# Designing a nanobody against a Virgibacillus Fic protein

The target is a putative adenosine monophosphate-protein transferase, Fic, from Virgibacillus, possibly just one domain of it.

Target sequence: MKGETRFCQAQYIESNLNDLFRKLNREPVWETRDQAKKQLAFYKSELNMIHPFRGGTGRVSRLIIREAARNHRYNWDFGRIDSALYTKTMIRSVIDVSSLQSLFHQTLTTCH

Starting nanobody, numbered sequentially along its chain: EVQLVESGGGLVQAGGSLRLSCVASGITDDNLYLAWYRQPPGNERDWVATIRWLGTFYADSVKGRFTVSRDNAKNTLYLQMNSLEPEDTATYYCWDMLNSIWGQGTLVTVSS

The site on the target is mostly helical, spanning Asn16 to Lys23, Lys38 to Met49 and Ser93 to Gln101, with Glu27, Ile50 and Asp96 in loops. All structures and outcomes here are computed predictions, untested by experiment. Mutations are always in the nanobody, and each design is built on and compared with the best design so far.

## Design 1

Problem: What does W53L, in CDR2, do?

Solution: It ranks about the same and is not kept. Trp53 rests against the target's Asp19, Leu20, Lys23 and Phe42, whereas leucine only grazes Leu20 and Glu46. The large ring appears dispensable here.

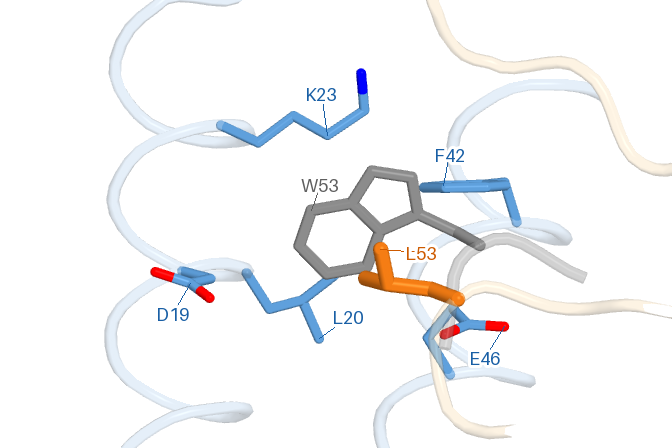
W53L near target Asp19, Leu20, Lys23, Phe42 and Glu46, with the old side chain gray, the new one orange and target residues blue. Here and below, any dashes link polar atoms that lie close in one sampled model; the text goes by what most predictions agree on, which may be fewer bonds.

## Design 2

Problem: How does the CDR2 pair W53N/Y58D fare?

Solution: The calculation has no preference, so the starting design stays. Asn53 merely brushes target Glu46, and position 58 makes no lasting contact before or after. Added packing of binder Leu54 on target Met49, and binder Phe57 on target Ile95, may offset the losses.

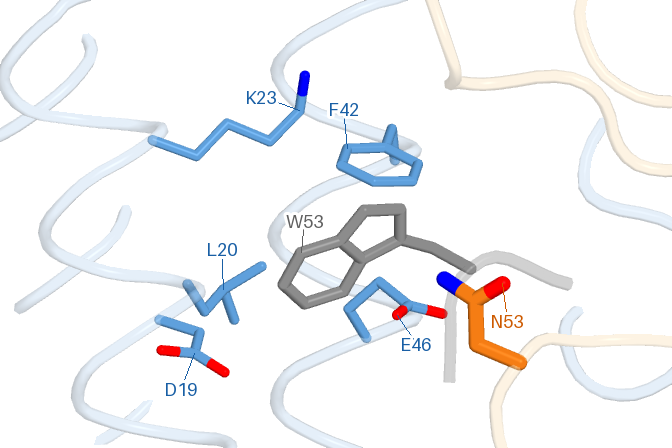
W53N near target Asp19, Leu20, Lys23, Phe42 and Glu46.

## Design 3

Problem: What follows from removing a CDR2 hydroxyl with Y58F?

Solution: Predicted binding is essentially unchanged, and the mutation is dropped. Neither ring steadily touches the target, which probably explains the indifference.

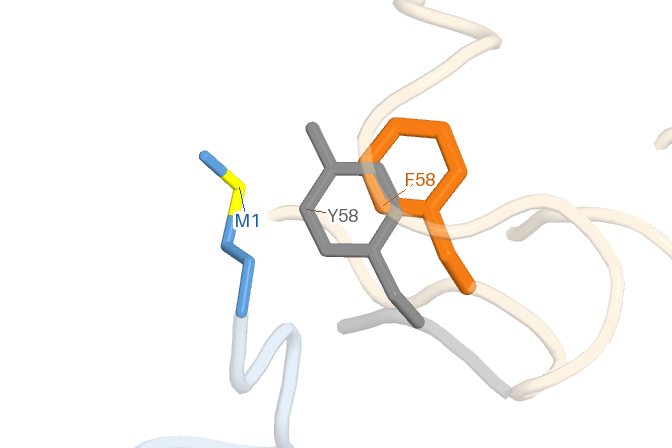
Y58F with target Met1.

## Design 4

Problem: Does the smaller aromatic ring of W53F matter?

Solution: The two designs rank about level, and Trp53 stays. Phenylalanine keeps all of tryptophan's packing partners on the target and adds Glu46. Neither shrinking nor preserving this patch has moved the ranking.

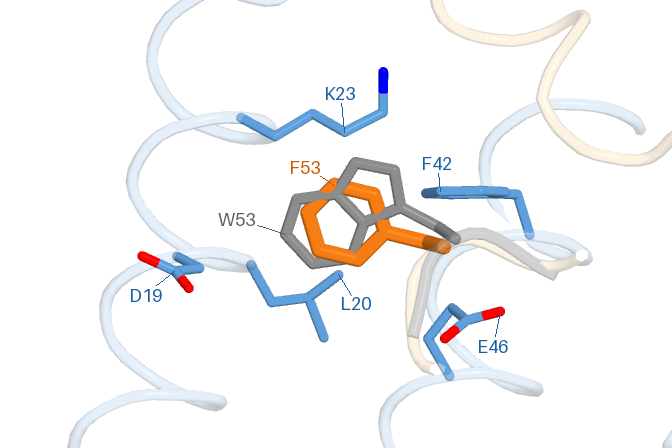
W53F near target Asp19, Leu20, Lys23, Phe42 and Glu46.

## Design 5

Problem: What is the effect of a longer polar side chain in CDR2, T50Q?

Solution: It is neither superior nor inferior by the score, and is set aside. Thr50 skims target Ile95, while glutamine skims Arg6, Met49 and Val94. Binder Trp95 gains a hydrogen bond to the target's Ile95 backbone as binder Arg52 loses one to the Ser93 backbone, suggesting an even trade.

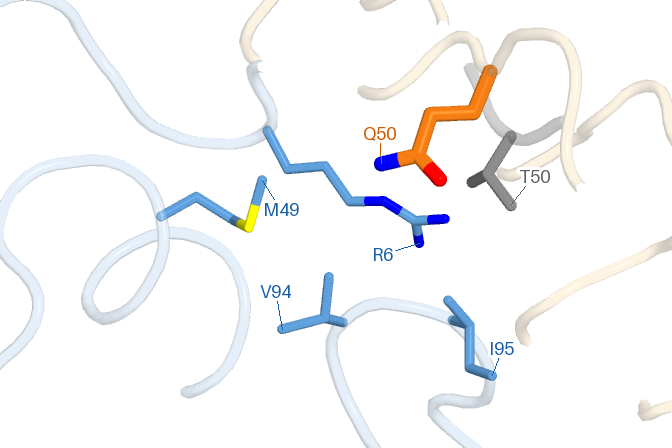
T50Q near target Arg6, Met49, Val94 and Ile95.

## Design 6

Problem: How does F57V, in CDR2, compare?

Solution: It is predicted to bind better and becomes the best design so far. Phe57 lies against target Met49, whereas valine meets Val94. A compact branched side chain may fit this hydrophobic patch more easily than a ring.

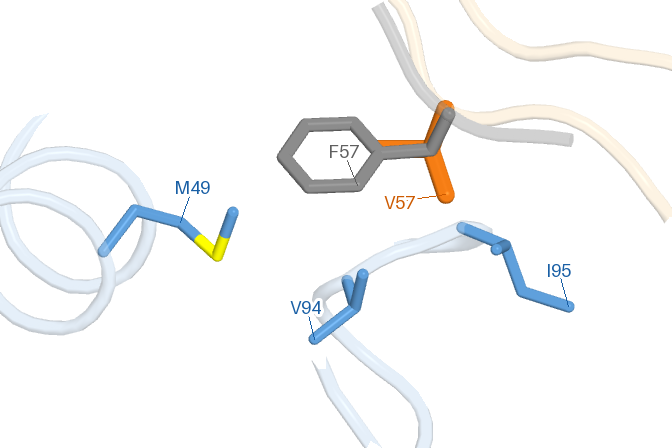
F57V near target Met49, Val94 and Ile95.

## Design 7

Problem: With Val57 in place, what does L98I do in CDR3?

Solution: The calculation disfavors it, so Leu98 stays. Isoleucine keeps the backbone hydrogen bond to target Gln101 and adds packing on Phe42. However, binder Tyr33, which also touches Phe42, loses its hydrogen bond to target Glu46 and its packing on Glu46 and Val97. The two side chains may compete for space.

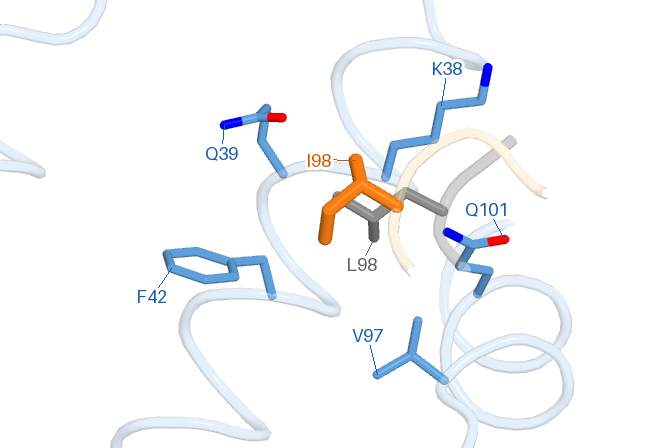
L98I near target Lys38, Gln39, Phe42, Val97 and Gln101.

## Design 8

Problem: What happens with Y33W/L98K, spanning CDR1 and CDR3?

Solution: This design ranks far lower and is discarded. Trp33 packs on target Phe42, Ser45 and Val97 but lacks tyrosine's hydrogen bond to Glu46, and binder Leu54 loses its backbone bond to that glutamate. Lys98 gains a hydrogen bond to target Gln39, yet brings positive charge near Lys38. Bulk, charge or both could be responsible.

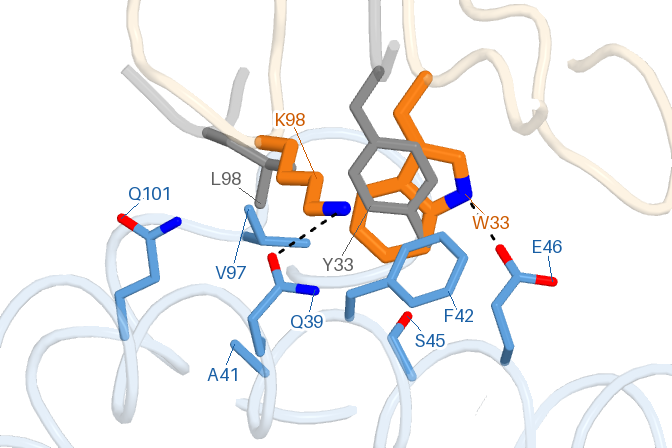
Y33W/L98K near target Gln39, Phe42, Ser45, Glu46, Val97 and Gln101.

## Design 9

Problem: What about Y33V/L98V at the same positions?

Solution: The pair is superior by the score and is carried forward. Val33 retains only the contact with target Phe42, while Val98 packs on Lys38 and keeps the Gln101 bond. New hydrogen bonds join binder Asn31 to target Glu27 and binder Trp53 to the target's Asn16 backbone. Smaller side chains may let the loops settle, though this design credits neither mutation alone.

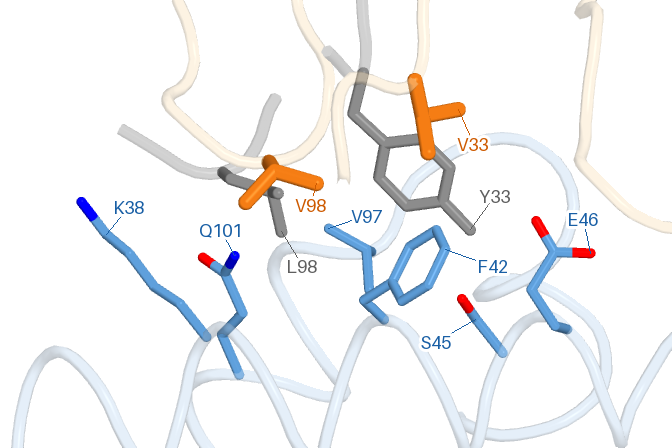
Y33V/L98V near target Lys38, Phe42, Ser45, Glu46, Val97 and Gln101.

## Design 10

Problem: How does L54F/W95E, in CDR2 and CDR3, fare?

Solution: Predicted binding is much worse, and neither mutation is kept. Phe54 still meets target Asn16 and Leu20, but trades packing on Leu17 and Glu46 for Ile50. Trp95 lies against target Asp96, whereas glutamate finds no stable partner. Repulsion from that aspartate is plausible, as is crowding by the new ring, and the two cannot be separated.

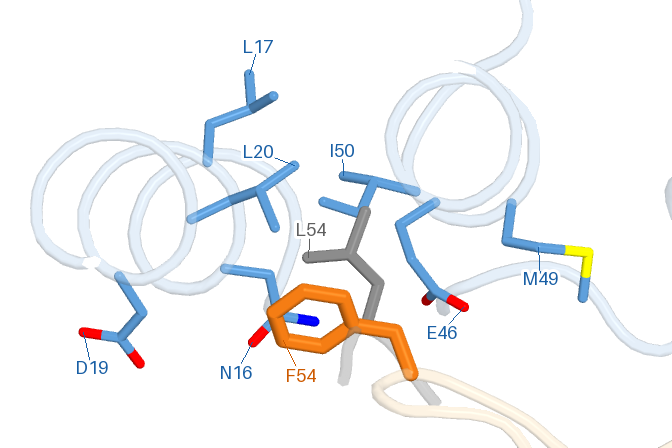
L54F near target Asn16, Leu17, Leu20, Glu46, Met49 and Ile50.

## Design 11

Problem: What does adding one carbon with V98I do?

Solution: The calculation favors it, making it the best design so far. Isoleucine keeps valine's contacts with target Lys38 and Gln101 and also reaches Phe42. This design differs from Design 7 only in having Val33 for Tyr33, so the smaller residue probably leaves room for Ile98.

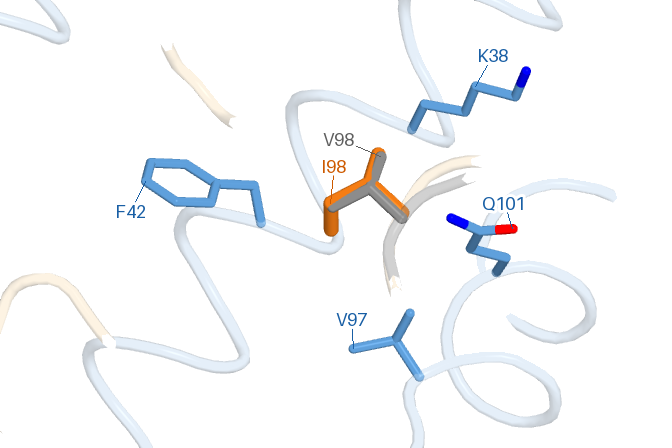
V98I near target Lys38, Phe42, Val97 and Gln101.

## Design 12

Problem: How does M97L, in CDR3, compare?

Solution: It is inferior by the score, so Met97 stays. Methionine lies along target Ile95, Asp96 and Val97, but leucine reaches only Ile95, and binder Trp95 loses contact with Asp96. A long, flexible chain seems to follow this surface better.

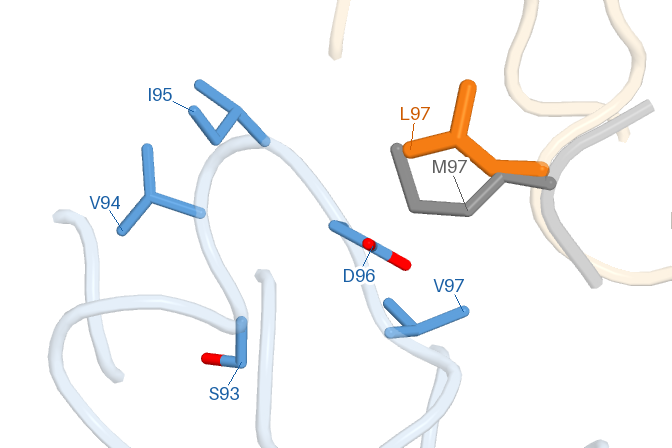
M97L near target Ser93, Val94, Ile95, Asp96 and Val97.

## Design 13

Problem: What does S100N do in CDR3?

Solution: The ranking hardly moves, and Ser100 is retained. Neither residue makes a lasting target contact, so the swap likely leaves the interface alone.

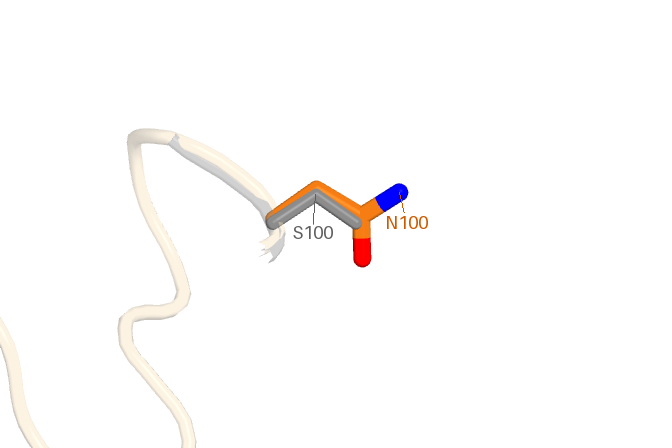
S100N, with no target residue close enough to draw.

## Design 14

Problem: What follows from R52N, in CDR2?

Solution: The design is predicted to bind worse and is dropped. Arg52 forms a salt bridge with target Glu46 and hydrogen bonds to Ser45 and the Val94 backbone. Short, neutral asparagine keeps only packing on Glu46 and Met49. The pose shifts, binder Asn99 loses its bond to target Lys38, and new contacts elsewhere apparently fail to compensate.

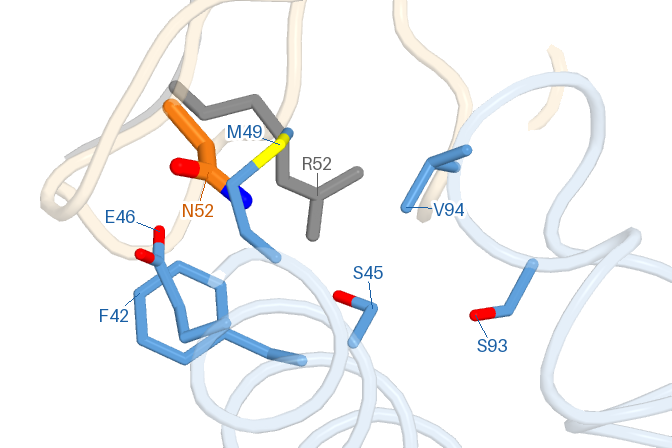
R52N near target Phe42, Ser45, Glu46, Met49, Ser93 and Val94.

## Design 15

Problem: What is the effect of N31A, in CDR1?

Solution: It ranks far lower, and Asn31 stays. The asparagine hydrogen-bonds to target Lys23, Glu27 and Gln39 and packs on Gln39 and Phe42. Alanine's methyl group cannot form such bonds, and the variant cannot be placed reliably on the target, suggesting that the amide is an anchor.

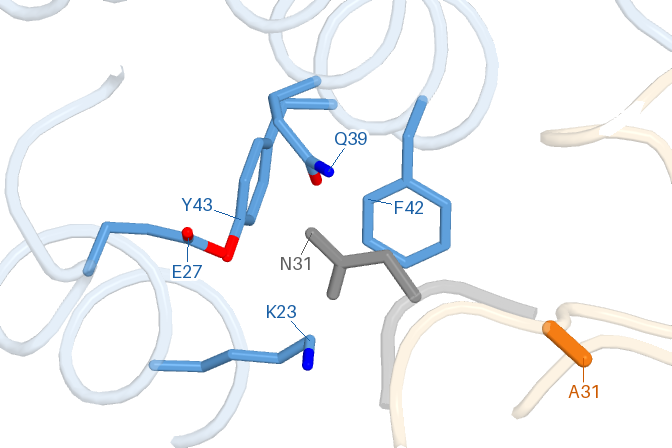
N31A laid onto the earlier design's pose, near target Lys23, Glu27, Gln39, Phe42 and Tyr43.

## Design 16

Problem: How does R52Y/W95F, in CDR2 and CDR3, fare?

Solution: The calculation strongly disfavors it, and it is not kept. Tyrosine cannot reproduce arginine's salt bridge to target Glu46, and phenylalanine shrinks the ring that rests on target Asp96. No trustworthy pose emerges, so new contacts are unknown. Losing Arg52 probably contributes, given Design 14, but W95F may too.

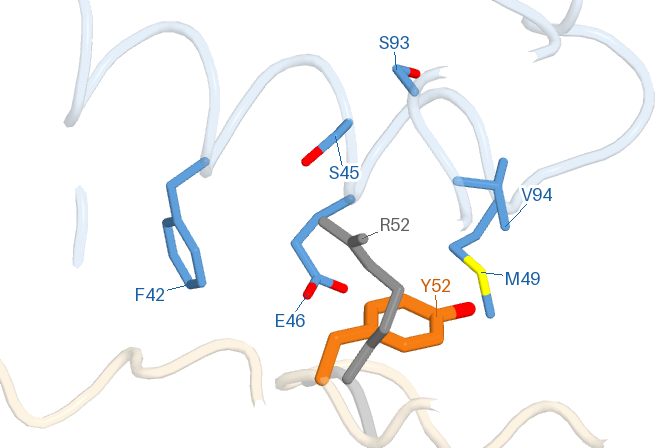
R52Y laid onto the earlier design's pose, near target Phe42, Ser45, Glu46, Met49, Ser93 and Val94.

## What this target wants

The best overall is Design 11, carrying Y33V/F57V/L98I. It ranks far higher than the start, with moderate confidence in its predicted interface.

Final sequence: EVQLVESGGGLVQAGGSLRLSCVASGITDDNLVLAWYRQPPGNERDWVATIRWLGTVYADSVKGRFTVSRDNAKNTLYLQMNSLEPEDTATYYCWDMINSIWGQGTLVTVSS

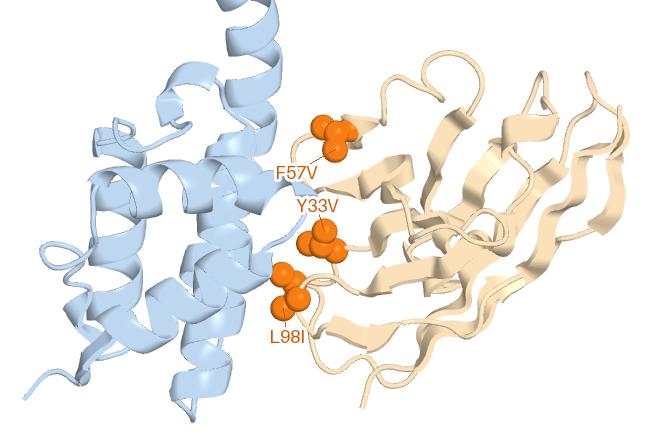
The final complex, with the target pale blue, the binder pale orange and side chains that differ from the start as orange spheres.

The predictions favor two polar anchors on the binder: the Asn31 amide among target Lys23, Glu27 and Gln39, and the long, positive Arg52 at target Glu46. Around them they favor well-fitted hydrophobic side chains: small Val33 paired with Ile98 at target Phe42, compact Val57 (against target Met49 in the final model), and flexible Met97 along target Ile95 to Val97. Binder Leu54 and Trp95 are safest left in place, although they were changed only in pairs. Positions 50, 53, 58 and 100 tolerate the substitutions tried without gain.

The predictions argue against removing either anchor, putting leucine at 97, or combining an aromatic ring at 33 with isoleucine or lysine at 98.